Engineer: A methionine sits in the middle of this site, a greasy side chain on a helix crowded with charges. The target is a bacterial helix-turn-helix transcriptional regulator, and the binder is an antibody Fv.

Target sequence: MKGTHLGEFEELVLLTVGILDGEAYGISVMDEIETHAERKVSISTIHATLYRLESKGFIESYNGEPSATRGGRSKRLYRINMDGQRALEKVRMQRERMWELLPKNAF

Starting binder: VH: EVQLQQSGTVLARPGASVKMSCEASGYTFTDYDIHWLKKRPGQGLEWIGTIDPEDGKTSYNQRFKGKAKLTAVTSTSTAYMELSSLTNEDSAVYYCTRALKSVFGSTVISYWGQGTTLTVSS VL: DIQMTQTTSSLSASLGDRVTISCRASQDINEYLTWYQQKPDGTVKLLIYYADSLDSGVPSRFSGSGSGTDYSLTISNLEQEDVANYFCQQGLTKPPTFGGGTKLEIK

How do the two meet?

Analyst: Every structure and every effect on binding here is a computational prediction, and none is measured. Binder residues carry H: or L: for the heavy or light chain, numbered sequentially along each, and target residues have no prefix. The methionine is M93, touched by H:L100, H:V108 and L:Y49. The third heavy loop, CDR-H3, runs along the helix from Q85 to E100, while the light chain meets M82, R86, K90 and R97. Each candidate is compared with the working design, the best so far.

Engineer: Can K to Y at position H:101, with D to V at L:55, out-bind the starting design?

Analyst: No, it is predicted to fall far short. H:K101 in CDR-H3 packs against E96 and makes backbone hydrogen bonds with R92 and E96, while L:D55 in CDR-L2 forms a salt bridge with R97. The candidate has no reliable pose. Both substitutions remove a charge beside an opposite one, but their effects cannot be separated.

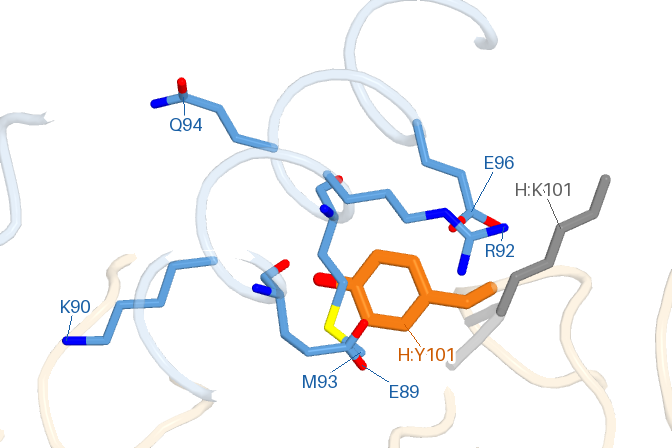
K to Y at H:101, overlaid on the earlier pose near R92, M93 and E96, with the old side chain gray, the new one orange and target residues blue. These views use one predicted model apiece and draw its polar contacts as dashes; the description keeps to bonds found in a majority of the models.

Engineer: How would S to G at H:110 change engagement with the target?

Analyst: Predicted engagement is essentially unchanged. This CDR-H3 serine only grazes R97. Glycine makes a backbone hydrogen bond to it, and H:R98 gains a salt bridge with E96, but the additions bring no clear benefit. The serine stays.

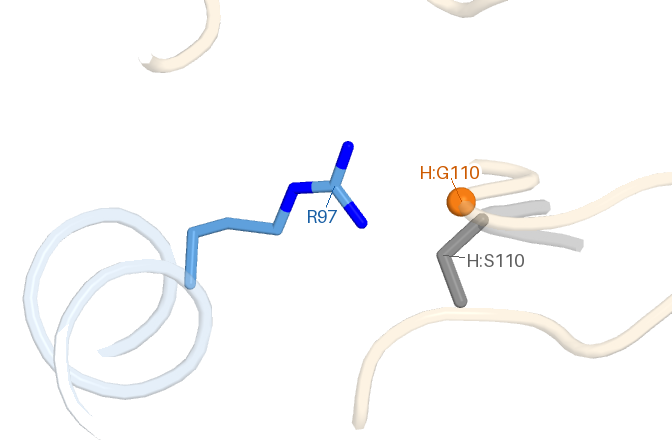
S to G at H:110, beside R97.

Engineer: Describe the change in predicted affinity from D to I at L:55.

Analyst: It falls. The aspartate's salt bridge with R97 disappears, and isoleucine merely brushes M93. New packing by L:Y32 and L:Y49 does not compensate. This substitution comes alone, and it suggests that a hydrocarbon side chain is a poor replacement for the arginine's acidic partner.

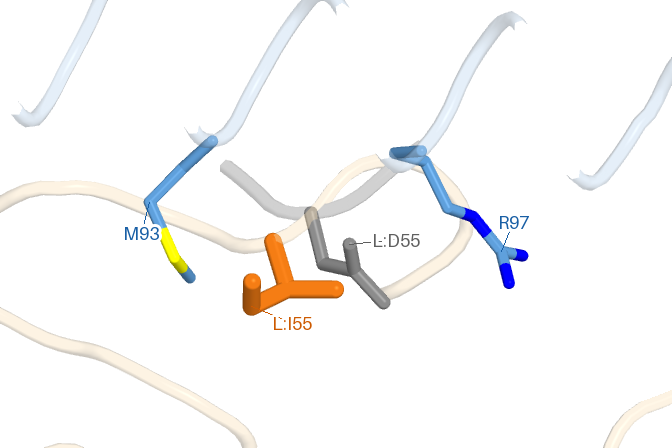
D to I at L:55, with M93 and R97.

Engineer: Can E to W at L:31 out-bind the working design?

Analyst: No, it falls short in the prediction. The glutamate in CDR-L1 both lies against R86 and pairs with its charge. Tryptophan keeps only the packing, and neighboring L:N30 loses its hydrogen bonds to R86. Aromatic rings can stack well on arginine, but this one seems better served by the polar network.

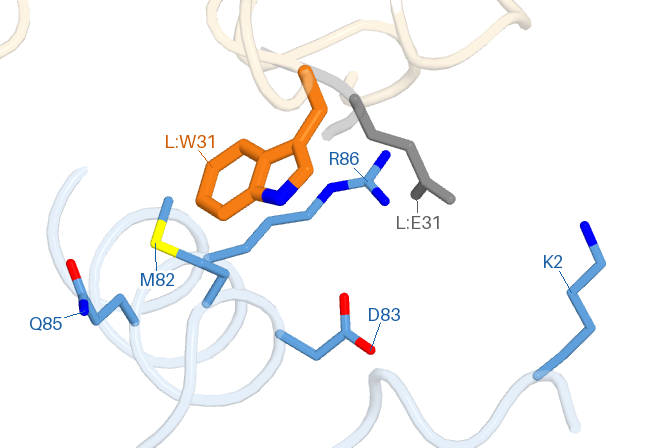
E to W at L:31, near M82, Q85 and R86.

Engineer: How would S to Y at L:53, with D to E at L:55, change engagement?

Analyst: The pair weakens predicted engagement. In CDR-L2, the serine hardly reaches K90, whereas tyrosine packs against K90 and Q94. Glutamate preserves the R97 salt bridge. The heavy chain gains hydrogen bonds and L:N30 loses one to R86, so the contacts do not readily explain the decline. Either the bulkier ring or the longer acid could be responsible.

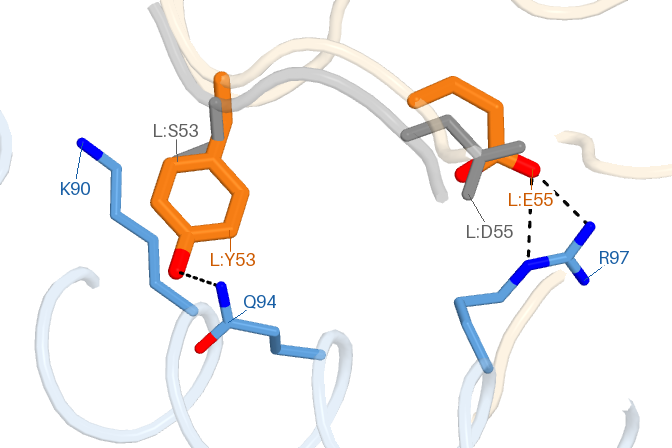
S to Y at L:53 and D to E at L:55, with K90, Q94 and R97.

Engineer: What happens to predicted affinity with V to Y at H:103 and F to S at H:104?

Analyst: It drops. These CDR-H3 substitutions move the aromatic ring back one position. Where valine skims E89 and R92, tyrosine packs on R92, and both new residues make backbone hydrogen bonds to E89. Serine, however, gives up phenylalanine's packing on Q85 and L88. That lost cover is a plausible cause, though the tyrosine may contribute.

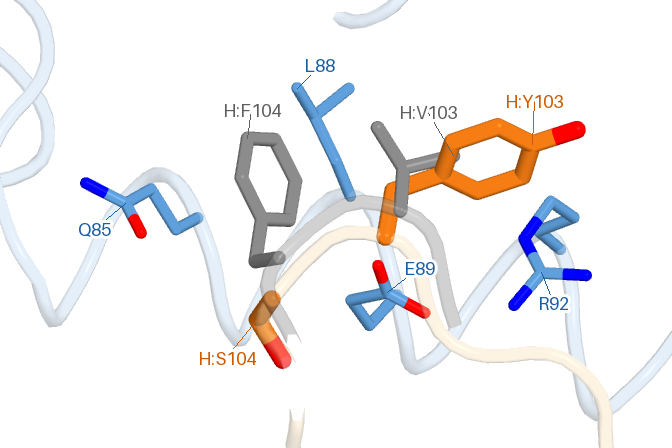
V to Y at H:103 and F to S at H:104, with Q85, L88, E89 and R92.

Engineer: Can F to L at H:104, with E to Y at L:31, bind better than the working design?

Analyst: No, it is predicted to do much worse. No dependable pose emerges, so the new contacts are unknown. The candidate replaces both the ring over Q85, L88 and E89 and the acid paired with R86. Disturbing two anchors together may be too much, but leucine's own share is unclear.

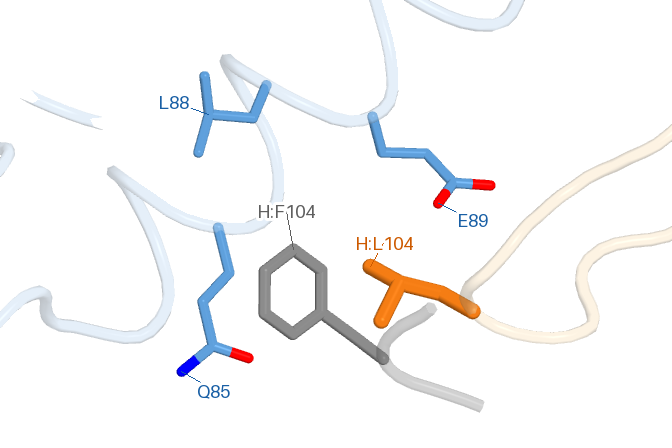
F to L at H:104, with Q85, L88 and E89.

Engineer: How would S to N at L:53 affect engagement?

Analyst: It leaves modelled engagement about the same. Serine grazes K90, and asparagine grazes K90 and Q94. A small polar residue here seems to stay at the margin of the interface, and the substitution is not kept.

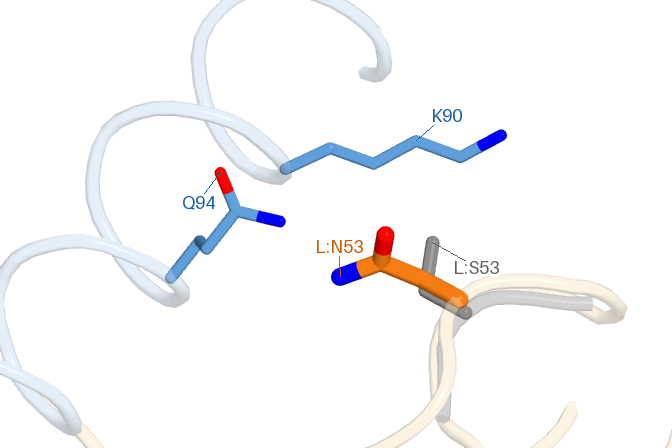
S to N at L:53, near K90 and Q94.

Engineer: Describe the change in predicted affinity from F to Y at H:104.

Analyst: It holds steady. Tyrosine still covers Q85 and E89, though no longer L88. Elsewhere, L:Y32 gains packing on R86 and H:Y111 loses a hydrogen bond to R97. Keeping the ring appears sufficient, with no net benefit from the hydroxyl, so phenylalanine remains.

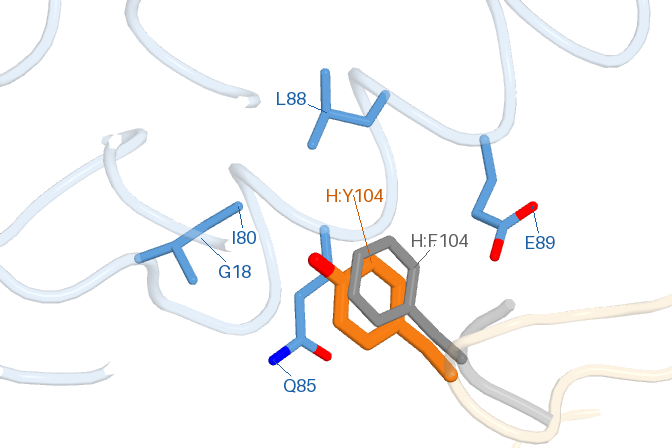
F to Y at H:104, with I80, Q85, L88 and E89.

Engineer: Can F to R at H:104 out-bind the working design?

Analyst: No, predicted binding is far poorer, and the complex has no trustworthy pose. Arginine might look like a partner for E89, but phenylalanine lies on L88 as well as Q85 and E89. The likely lesson is that a flexible, charged side chain cannot stand in for a flat, nonpolar face here.

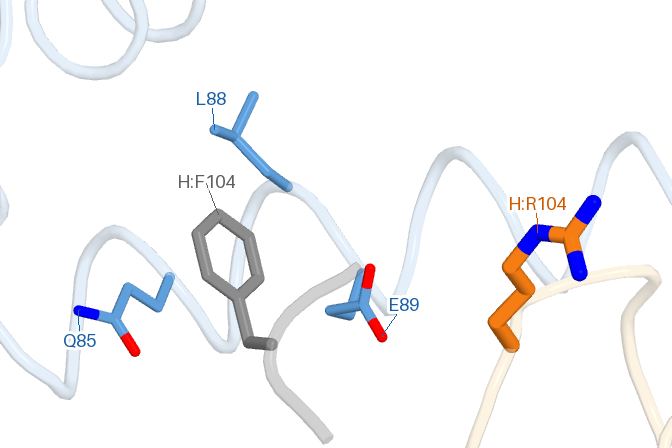
F to R at H:104, overlaid on the earlier pose beside Q85, L88 and E89.

Engineer: How would V to P at H:103 change engagement?

Analyst: It strengthens predicted engagement, and this candidate becomes the working design. Valine only skims E89 and R92, and proline only skims R92. The gains lie elsewhere: H:S106 and L:Y32 form hydrogen bonds to E89, and L:Y32 packs on R86. Proline restricts the backbone, so it may hold CDR-H3 in a shape that suits the helix.

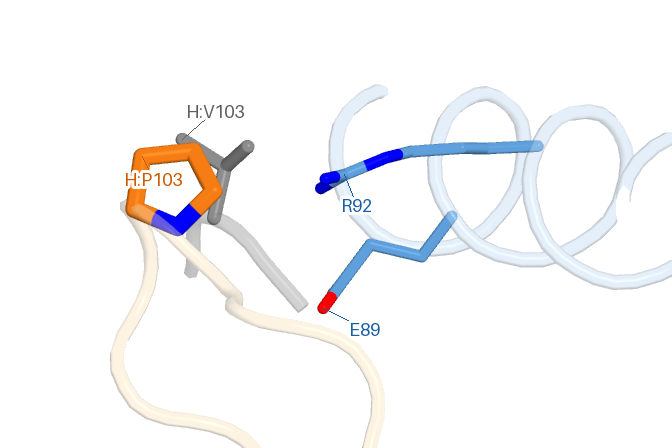
V to P at H:103, with E89 and R92.

Engineer: What does predicted affinity do with L to F at H:100 and Y to H at L:50?

Analyst: It stays about level. In CDR-H3, phenylalanine keeps leucine's packing on M93 and E96 but loses R92. In CDR-L2, histidine reproduces tyrosine's packing on R86, E89 and K90 and its hydrogen bond to E89. Similar chemistry seems to do similar work, and neither substitution is carried forward.

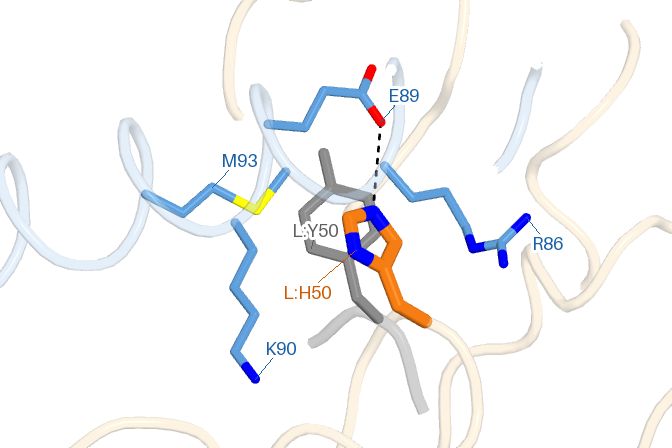
Y to H at L:50, with R86, E89, K90 and M93.

Engineer: Can A to S at H:99, with F to W at H:104, out-bind the working design?

Analyst: Yes, it is predicted to, and both substitutions join the proline in the working design. Neither alanine nor serine at H:99 makes steady contact with the target. Phenylalanine in the proline-containing loop covers Q85 and E89, while tryptophan also reaches I80 and L88. Its broader face is an appealing explanation, but the serine could act through loop shape, so the credit belongs to the pair.

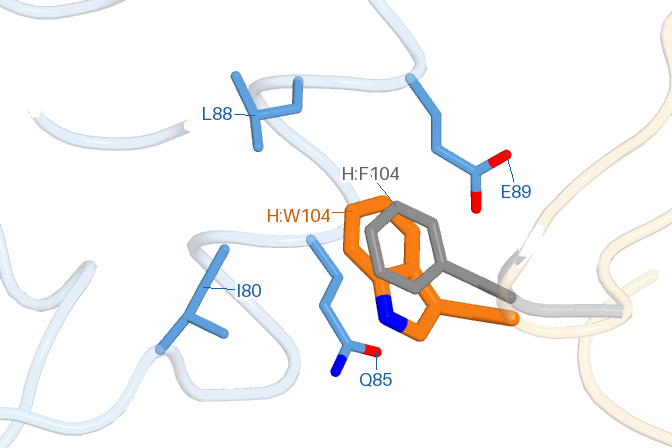
F to W at H:104, with I80, Q85, L88 and E89.

Engineer: How would Y to N at H:32, with W to F at H:104, change engagement?

Analyst: Computed engagement weakens. The CDR-H1 tyrosine packs on E96 and hydrogen-bonds to it, whereas asparagine makes no lasting contact. Phenylalanine withdraws from I80 and L88, and L:Y49 loses a hydrogen bond to the Q94 backbone. Both substituted positions shed contacts, so this does not isolate the tryptophan's value.

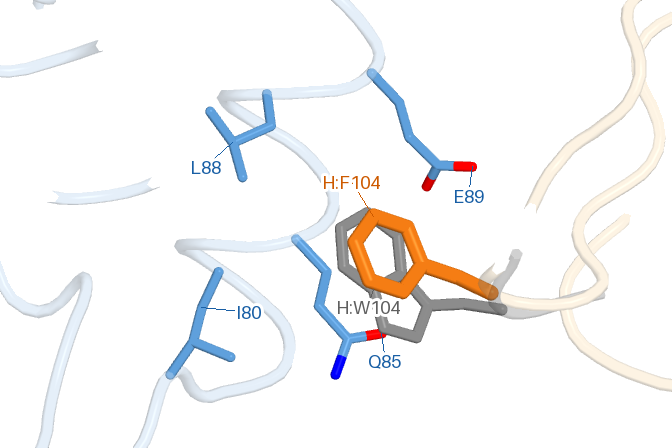
W to F at H:104, with I80, Q85, L88 and E89.

Engineer: Describe the change in predicted affinity from W to Q at H:104 and Y to Q at L:50.

Analyst: It falls steeply, with no credible pose. The tryptophan covers I80, Q85, L88 and E89, and the tyrosine covers R86, E89 and K90. Flexible, polar glutamines probably cannot supply that much packing surface, although the two losses cannot be weighed separately here.

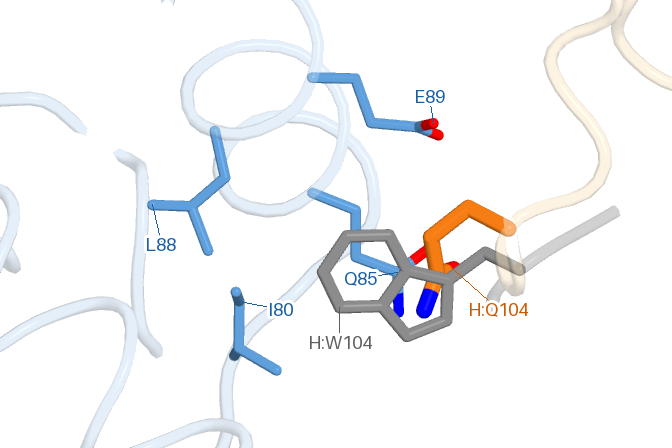
W to Q at H:104, overlaid on the earlier pose with I80, Q85, L88 and E89.

Engineer: Can R to K at H:98 out-bind the working design?

Analyst: No, the prediction is a tie, and arginine stays. At the base of CDR-H3, it forms a salt bridge with E100 while lying near the like charge of R97. Lysine keeps the bridge and avoids that close approach, though H:W104 loses touch with I80. Either positive side chain appears to serve.

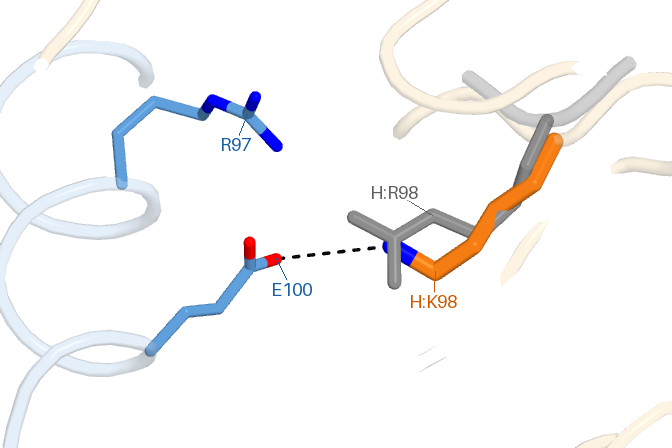
R to K at H:98, with R97 and E100.

Engineer: How would Y to S at L:50 change engagement?

Analyst: Predicted engagement hardly moves, and the tyrosine is retained. Serine still touches R86 and K90 but leaves E89. Neighbors may make up the difference, as L:Y32 hydrogen-bonds to E89 and both L:Y49 and L:S53 engage K90. This ring looks dispensable, which casts more suspicion on H:104 in the double glutamine candidate.

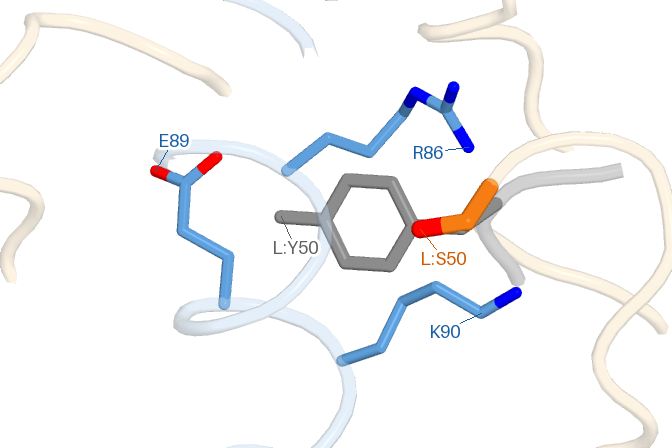
Y to S at L:50, with R86, E89 and K90.

Engineer: Describe the change in predicted affinity from S to W at H:110 and Y to T at L:49.

Analyst: It holds about steady, so neither is kept. Where serine grazes R97, tryptophan spreads over M93, E96, R97 and E100. In the light framework, threonine keeps tyrosine's contact with M93 but loses the hydrogen bond to the Q94 backbone. H:Y111 also stops packing on R97, and H:W104 on I80. Gains and losses may simply cancel.

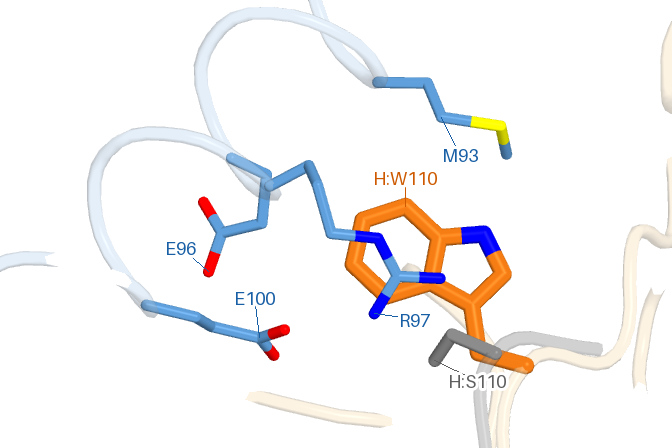
S to W at H:110, with M93, E96, R97 and E100.

Engineer: Which design comes out best overall?

Analyst: The one carrying A to S at H:99, V to P at H:103 and F to W at H:104. It is predicted to bind far better than the start, with moderate confidence in the modelled interface.

Final binder: VH: EVQLQQSGTVLARPGASVKMSCEASGYTFTDYDIHWLKKRPGQGLEWIGTIDPEDGKTSYNQRFKGKAKLTAVTSTSTAYMELSSLTNEDSAVYYCTRSLKSPWGSTVISYWGQGTTLTVSS VL: DIQMTQTTSSLSASLGDRVTISCRASQDINEYLTWYQQKPDGTVKLLIYYADSLDSGVPSRFSGSGSGTDYSLTISNLEQEDVANYFCQQGLTKPPTFGGGTKLEIK

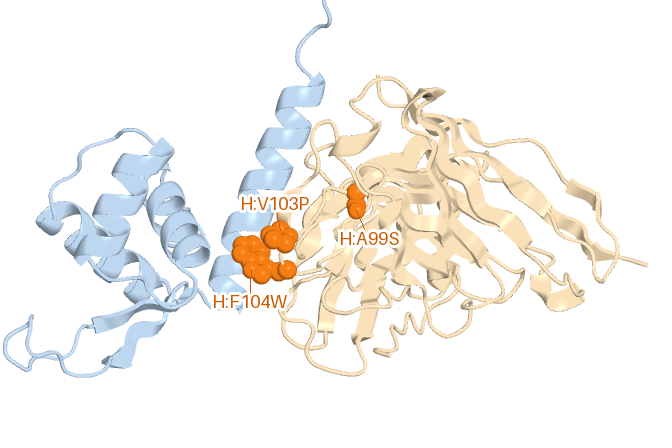
The final complex, with the target pale blue, the binder pale orange and side chains that differ from the start as orange spheres.

Engineer: What does this target want from a binder?

Analyst: The predictions favor an aromatic ring at H:104 over Q85, L88 and E89, with tryptophan in the best design alongside serine at H:99. They favor proline at H:103, probably for loop shape. They also favor matched charges along the helix: glutamate at L:31 for R86, aspartate at L:55 for R97, and arginine or lysine at H:98 for E100. Nonpolar packing on M93, the pairing of L:D52 with K90 and the contact of H:Y32 with E96 persist in the best design, though none is tested alone.

The predictions argue against trading the acids at L:31 and L:55 for hydrophobic side chains, or putting arginine at H:104. Every candidate without a ring at H:104 fares worse, although most carry a second substitution. L:50 and H:110 look more forgiving, and extra contacts alone are no assurance of better predicted binding.